The surface we are looking at is made almost entirely of loops: a stretch rich in glycine and alanine, a few charged side chains, and a tyrosine, with a phenylalanine supplied by a helix. It belongs to the Obg domain of the GTPase Obg from Campylobacter curvus, and covering it is a three-helix minibinder of 63 residues.

Here is the target: MFIDSVNLTLSSGHGGAGAVSFRREKHVILGGPDGGDGGDGGDVYLIADNNSHTLAAYKGKRALKAQNGEAGSGRRMTGKKGENLELIVPPGTAVYDAQTNELLADLTKESERVLFLKGGKGGLGNVHFKSSINQAPEYAQKGLPEETRDVRLELKLI

And here is the starting binder: MENPTEEEKEILKKMGKLYIEYAKEKGLDEIDLDQIEEDFKDDPEVIEDMKRLDEVLEEIMKR

Predicted starting complex, target first:
């Protein structure tokens, strides 16, 4: 029995930061807040596909990462969500934690699609922090962090 | 947003001032907090204050 094996660090994307922005109005030094939210970071999916036959595409790669969410902008514009990372593997691929050896996923069927790492949520723009005490908040929330895992992919070859 | 404590008001005011001065210095119309974090990555006081700000905002939003 032969086992094809590769070690990778997989990361989702972090959320984009919320914006600190204010409306620009004639004769007003500082308008009300209009900062939009950051976009969510991209997720990491594992996908079993019969057209994938080996783990060779991942040999020599150390780390793969989904795209970060984009920061928010003025005029309440939400940042773009980060592009997902889709890790295509042969059916029969198992994914282990590289440190604990815990089985994290076992992709046995064609077209099986597993959410493996969740992207970080986008941060809130300054609009959300408007209050009676502060009608023009000069701060916003950063996006939430990515998830990261060191894994070992294993495919049993007969 | 509901009533911040006096301690919470201090970090909100401090960071608001920092962000606005940063935008003025860079000639920016809006602020990218990821860029601020990168620009101040070697200033541990600013980095810690940004973390405190996030914690305060999260706590206030829960009320």
């Amino acid at each position: 029995m032969f086992i094809d094996s590769v070690n990778l660090t997989l990361s989702s994307g972090h959320g984009g930061a919320g914006a600190v922005s204010f409306r620009r109005e004639k004769h007003v030094i500082l308008g009300g807040p209009d900062g939009g939210d950051g976009g969510d970071g991209g997720d990491v999916y594992l996908i079993a596909d019969n057209n994938s036959h080996t783990l060779a595409a991942y040999k020599g790669k150390r780390a793969l990462k989904a795209q970060n969410g984009e920061a928010g902008s003025g005029r309440r514009m939400t940042g773009k969500k980060g592009e997902n990372l889709e890790l295509i593997v042969p059916p029969g691929t198992a994914v282990y934690d590289a440190q604990t050896n815990e089985l994290l996923a076992d992709l046995t069927k064609e077209s099986e699609r597993v959410l493996f790492l969740k992207g970080g949520k986008g941060g809130l723009g300054n609009v959300h922090f408007k209050s009676s005490i502060n009608q023009a908040p000069e701060y916003a929330q950063k996006g939430l962090p990515e998830e990261t895992r060191d894994v070992r992919l294993e495919l049993k070859l007969i | 947003m509901e009533n911040p404590t006096e301690e919470e008001k201090e970090i909100l005011k401090k960071m608001g001032k920092l962000y606005i001065e940063y935008a003025k210095e860079k000639g920016l119309d809006e602020i990218d907090l990821d860029q601020i974090e990168e620009d101040f990555k070697d200033d541990p006081e600013v980095i810690e204050d940004m973390k405190r700000l996030d914690e305060v905002l999260e706590e206030i939003m829960k009320r």

Every structure and every shift in binding you will meet comes from computation, and none has been checked by measurement. Each round makes replacements in the best design so far, the incumbent.

We begin with p.Glu30Lys + p.Asp34Glu + p.Leu57Val + p.Glu58Asp. The binder's Glu30 lies against target Ser73 and hydrogen-bonds to the Gly74 backbone, while Asp34 only grazes the surface. On the third helix, Leu57 nestles among target Phe129, Tyr139, Ala140 and Gln141, and Glu58 hydrogen-bonds to that glutamine. The variant is predicted to engage the target far less strongly than the incumbent does. No reliable bound arrangement emerges. Reversing a charge and shortening two contacting side chains could each contribute.

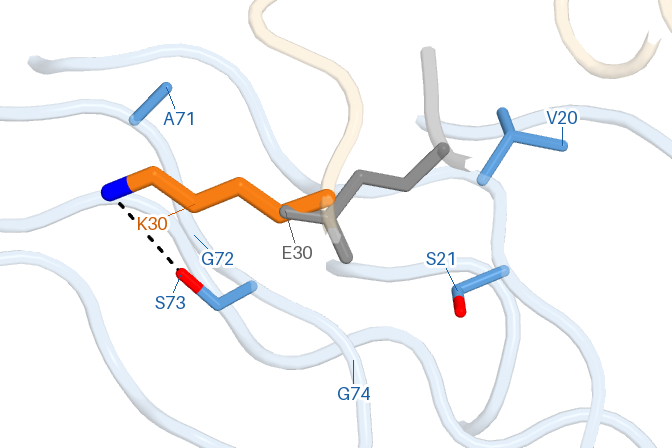
The p.Glu30Lys site, with the old side chain gray, the new one orange, and target residues, including Ser21, Ser73 and Gly74, blue. These views use one predicted model apiece and draw its polar contacts as dashes; the discussion ignores those that don't recur across predictions.

Round two is p.Leu12Val + p.Asp29Glu + p.Leu33Met + p.Asp34Ser. Leu12 rests on target Tyr139, Asp29 forms a salt bridge with target Arg24, and Leu33 meets target Ala17, Ala140 and Lys142. Asp34 makes only glancing contact. Swapping these in is expected to leave a much weaker binder. The model cannot place it with confidence, so we can only suspect that side-chain length and shape matter here.

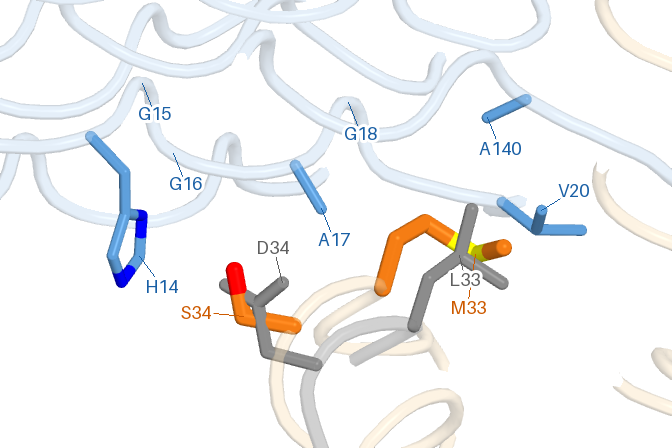
The p.Leu33Met + p.Asp34Ser sites, with target His14 through Gly18, Val20 and Ala140.

Next comes p.Met1Thr + p.Ile31Tyr + p.Asp54Glu + p.Leu57Tyr. Met1 touches target Phe129, and Ile31 lies against target Val20, bonded backbone to backbone. Asp54 hydrogen-bonds to the backbone of target Lys142, and Leu57 sits by the target's Phe129 and Tyr139. Of the two designs, the better predicted binder is the incumbent, by a wide margin. The variant finds no convincing position, perhaps because the tyrosines crowd places that held smaller aliphatic groups.

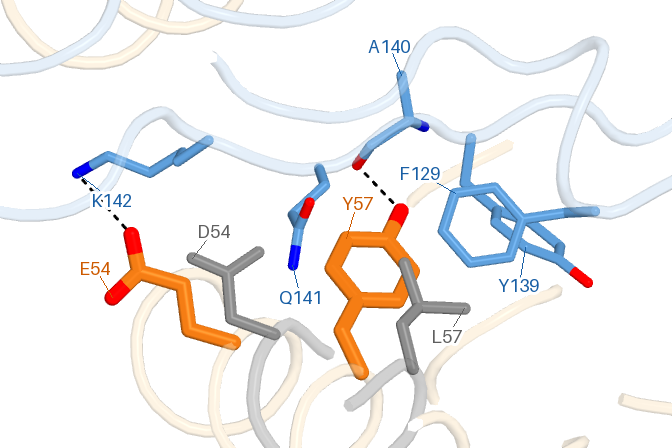
The p.Leu57Tyr + p.Asp54Glu sites, with target Phe129 and Tyr139 through Lys142.

Round four is p.Ile20Lys, on the first helix, where the isoleucine leans against target Glu138. When you put this into the binder, predicted affinity rises, and the variant becomes the incumbent. Lys20 keeps the contact and adds a salt bridge. Lysine plausibly suits this spot because its carbon chain can still pack while its amine answers the glutamate's charge. Elsewhere, Glu30 picks up target Ser21, and Asp54 picks up target Gln141.

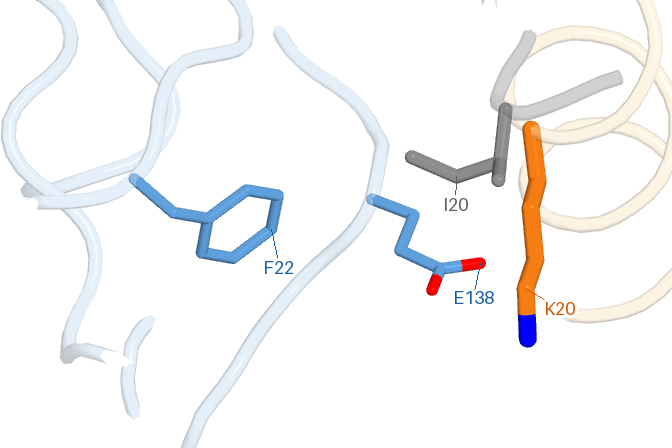
The p.Ile20Lys site, with target Phe22 and Glu138.

Round five is p.Leu57Ile, at the leucine touching target Phe129, Tyr139, Ala140 and Gln141. This variant is one to drop, predicted to bind far worse. It has no dependable placement on the target. Isoleucine is the same size as leucine but branches closer to the backbone, which may disturb the helix or its fit, at least in this surrounding sequence.

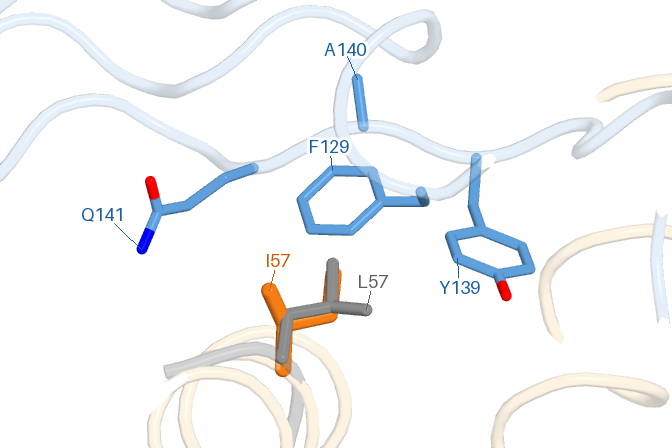
The p.Leu57Ile site, with target Phe129, Tyr139, Ala140 and Gln141.

Now take p.Tyr19Phe + p.Asp32Asn + p.Phe40His + p.Leu57Ile. Tyr19 lies on target Tyr139, Asp32 brushes target Ala71, Phe40 has no regular target partner, and Leu57 sits as before. In the prediction, the variant engages the target less strongly than the incumbent does. Phe19 still meets Tyr139, but Ile57 misses target Ala140. Pro4 also leaves target Ile133, Lys20 stops packing against target Glu138, and Asp29 loses its salt bridge to target Arg24. Such scattered losses suggest a small shift of the whole binder.

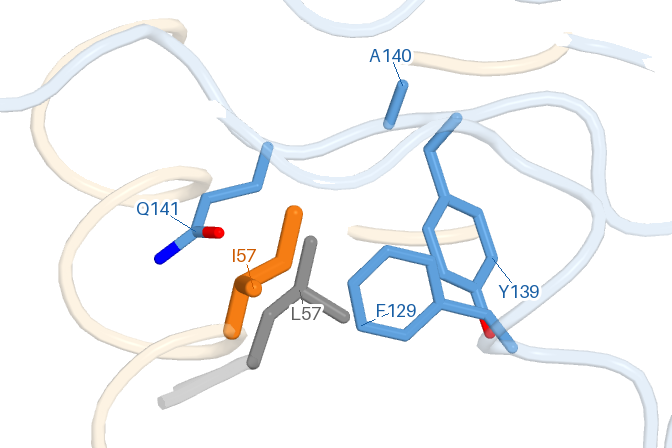
Target Phe129 and Tyr139 through Gln141 around p.Leu57Ile.

Round seven brings p.Ile11Leu + p.Tyr19Phe + p.Leu57Ile + p.Glu58Asp. Ile11 makes no lasting target contact, Tyr19 and Leu57 share target Tyr139, and Glu58 bonds to target Gln141. Swapping these in leaves a binder computed to be weaker. Asp58 keeps the hydrogen bond, Asp34 gains a salt bridge to target Lys142, and Asp54 gains a backbone hydrogen bond with Gln141. But Ile57 misses target Ala140, and packing is lost at target Ile133, Glu138 and Arg24, which may outweigh those gains.

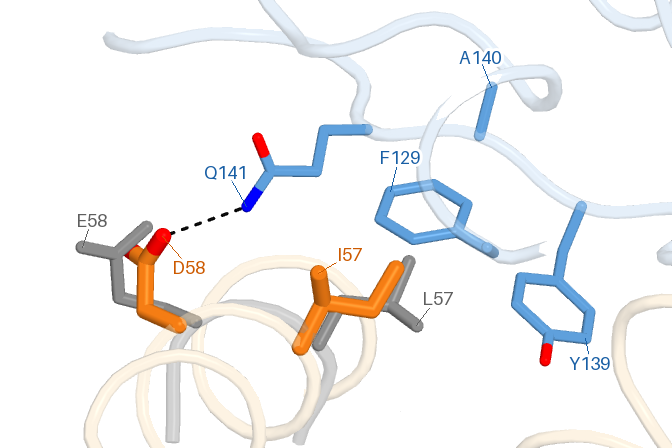
The p.Leu57Ile + p.Glu58Asp sites, with target Phe129, Tyr139, Ala140 and Gln141.

In round eight we have p.Asp29Lys + p.Glu30Asp + p.Leu33Glu + p.Leu57Val. Asp29 pairs with target Arg24, Glu30 reaches target Ser21 and Gly74, and both leucines touch target Ala140 and its neighbours. Between incumbent and variant, the better binder in the model is the incumbent, by far. The variant's position is uncertain. Likely costs include a positive charge facing arginine and a carboxylate where a leucine was packed.

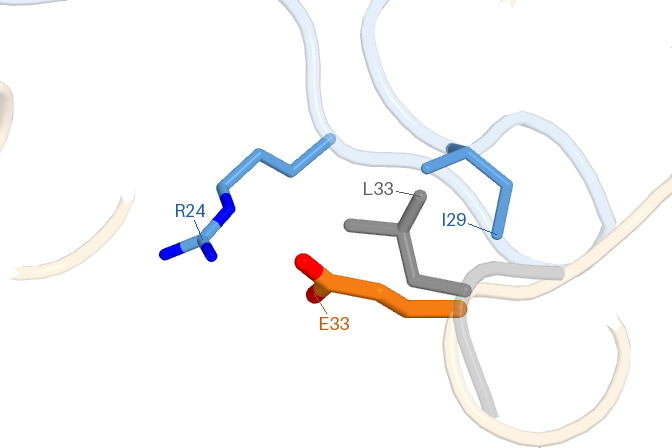
The p.Leu33Glu site, with the old binder laid onto the new pose, beside target Arg24 and Ile29.

Then comes p.Leu12Glu + p.Lys20Asn + p.Leu53Trp + p.Met61Leu. Leu12 and Leu53 both contact target Tyr139, Lys20 pairs with target Glu138, and Met61 covers target Leu124 and Phe129. When you put these in, computed affinity falls sharply. There is no trustworthy complex to inspect. Asparagine cannot keep the salt bridge, and both charge and bulk arrive around Tyr139, so several causes are plausible.

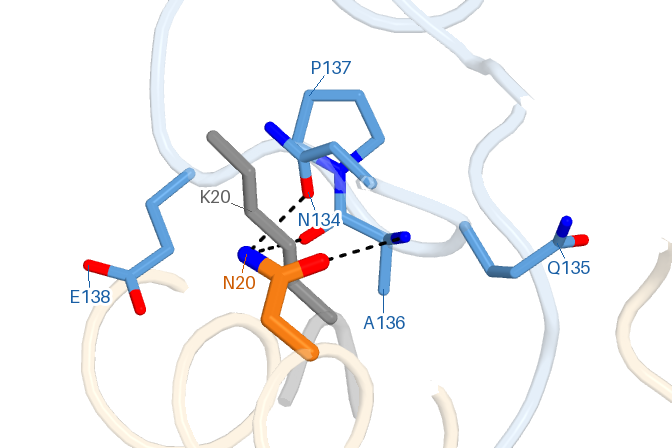
The p.Lys20Asn site, with the old binder laid onto the new pose, beside target Asn134 through Glu138.

Round ten is p.Ala23Gly + p.Asp32Asn + p.Phe40His + p.Met61Leu. Ala23 and Phe40 have no consistent target contacts, Asp32 skims target Ala71, and Met61 rests on target Leu124 and Phe129. This variant is a keeper, predicted to bind better, and all four replacements carry forward. Leu61 holds the same partners, Asn32 now also brushes target Ala17, and Asp34 settles against that alanine, while Pro4 leaves target Ile133. These modest changes do not clearly explain the gain.

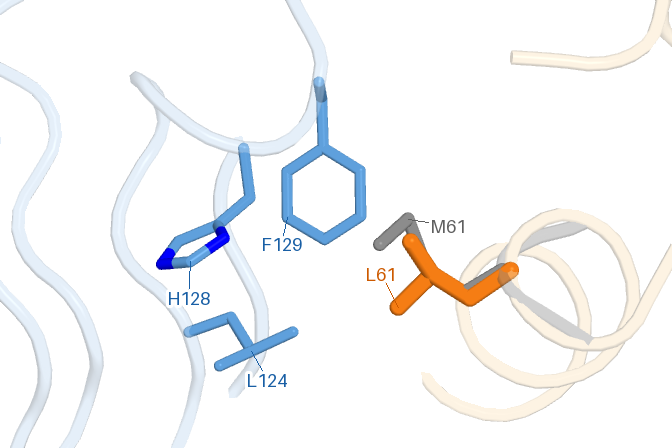
The p.Met61Leu site, with target Leu124, His128 and Phe129.

On that incumbent comes p.Tyr19Phe + p.Lys20Ile + p.Ile31Val + p.Leu57Ile. The outgoing residues touch, in order, target Tyr139, Glu138, Val20, and the patch around Phe129 and Tyr139. The variant is modelled to engage the target less strongly than the incumbent does. Phe19 adds a contact with target Val20, but Val31 keeps only the backbone bond there, and Ile57 lets go of target Tyr139 and Ala140. Ile20 still touches Glu138, without a complementary charge. Thinner packing and that missing charge may share the blame.

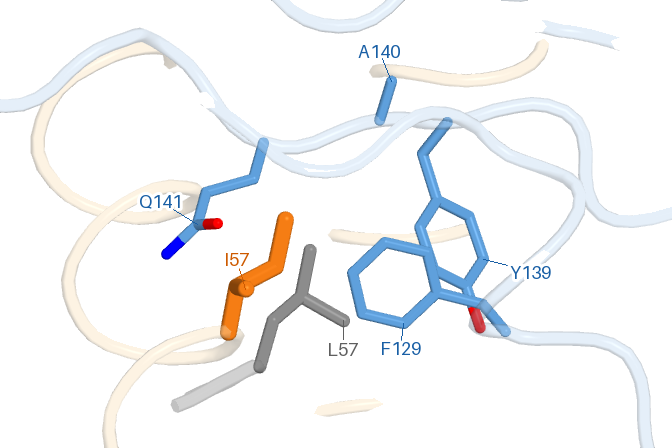
A close view of p.Leu57Ile beside target Phe129, Tyr139, Ala140 and Gln141.

Round twelve is p.Tyr19Phe + p.Gln35Glu + p.Ile36Val + p.Leu57Ile. Tyr19 again starts on target Tyr139 and Leu57 in the Phe129 patch, while Gln35 and Ile36, on the second helix, make no sustained target contact. Of the two, the better predicted binder is the variant, which takes over as incumbent. Phe19 stays on Tyr139, and Ile57 keeps just target Phe129 and Gln141. Lys20 trades packing for a salt bridge with target Glu138, and Glu30 draws against target Gly74, though Leu33 leaves target Ala17 and Asp54 loses its hydrogen bond to target Lys142. We have seen Phe19 and Ile57 together in losing designs, so their effect seems to depend on the company they keep. The second-helix replacements may act indirectly, but the contacts cannot settle that.

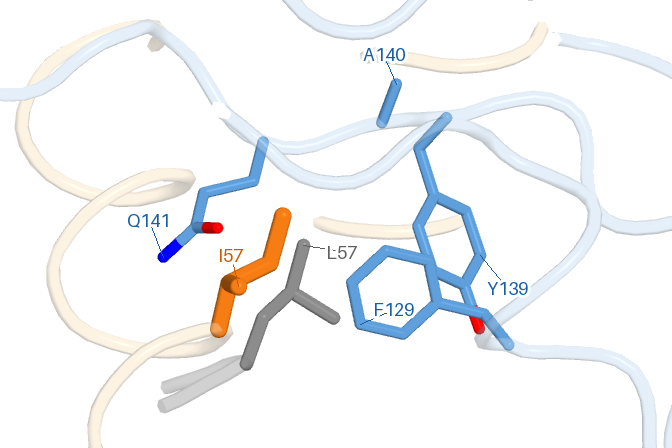
The p.Leu57Ile replacement alongside target Phe129 and Tyr139 through Gln141.

Now consider p.Phe19Tyr + p.Lys20Tyr + p.Asp29Gly + p.Ile31Phe. Phe19 touches target Tyr139, Lys20 and Asp29 form salt bridges with target Glu138 and Arg24 respectively, and Ile31 adjoins target Val20. Swapping these in is predicted to leave a far weaker binder. No credible docking remains. Removing both charge pairs is a likely cost, and glycine and phenylalanine may also reshape the binder's loop.

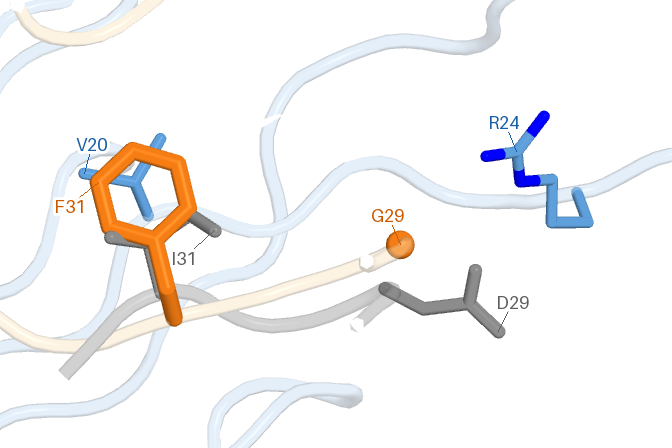
The p.Ile31Phe + p.Asp29Gly sites, with target Val20 and Arg24.

Round fourteen is p.Glu30Asp + p.Ile31Val + p.Ile57Leu + p.Leu61Met. Glu30 contacts target Ser21, Ser73 and Gly74, and Ile31 contacts target Val20. Ile57 and Leu61 share target Phe129 and reach its Gln141 and Leu124 respectively. When you put these in, predicted affinity falls slightly, so the incumbent stays. Asp30 gains a hydrogen bond to Ser21, Leu57 recovers target Tyr139, and contacts appear at target Ser131, Ile133 and Lys142. Against that, Val31 loses its packing with Val20 and Lys20 its salt bridge, which may just tip the balance.

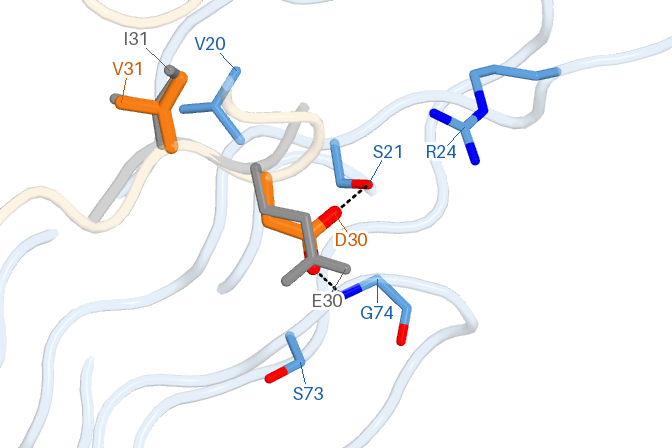
The p.Glu30Asp + p.Ile31Val sites, with target Val20, Ser21, Arg24, Ser73 and Gly74.

So the best design overall is the one from round twelve, carrying p.Tyr19Phe + p.Ile20Lys + p.Ala23Gly + p.Asp32Asn + p.Gln35Glu + p.Ile36Val + p.Phe40His + p.Leu57Ile + p.Met61Leu. It is predicted to bind far better than the start, with moderate confidence in its modelled interface.

Here is its sequence: MENPTEEEKEILKKMGKLFKEYGKEKGLDEINLDEVEEDHKDDPEVIEDMKRLDEVIEEILKR

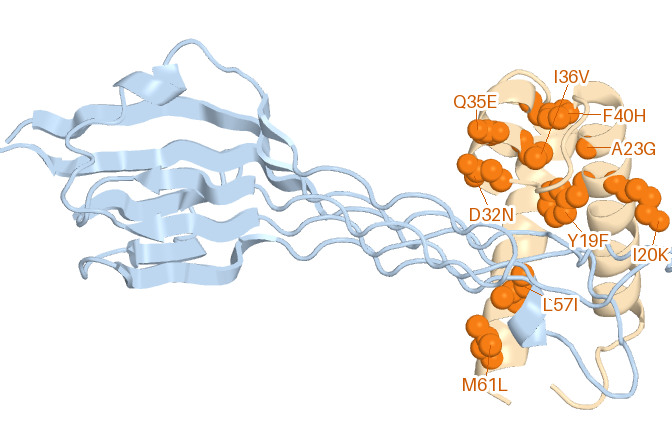
The whole final complex, with the target pale blue, the binder pale orange, and side chains that differ from the start as orange spheres.

What does this target want from a binder? The predictions favor complementary charges: lysine at binder position 20 for target Glu138, the one gain traced to a single replacement, and acidic residues retained at 29 and 37 for target Arg24 and Lys142. They favor leucine at 12 and an aromatic ring at 19 against target Tyr139, leucine at 33 by target Ala140, and medium-sized hydrophobic residues at 57 and 61 over target Phe129. Whether leucine or isoleucine serves at 57 depends on the rest of the sequence. In the binder's loop, they favor glutamate at 30 reaching the backbone of target Gly74, and isoleucine at 31, which both bonds to and packs against target Val20.

They lean against lysine at 29 or 30, acids at 12 or 33, large aromatics at 31, 53 or 57, and valine at 31 or 57. Each of those came bundled with other replacements, so treat them as cautions whose individual costs are unknown.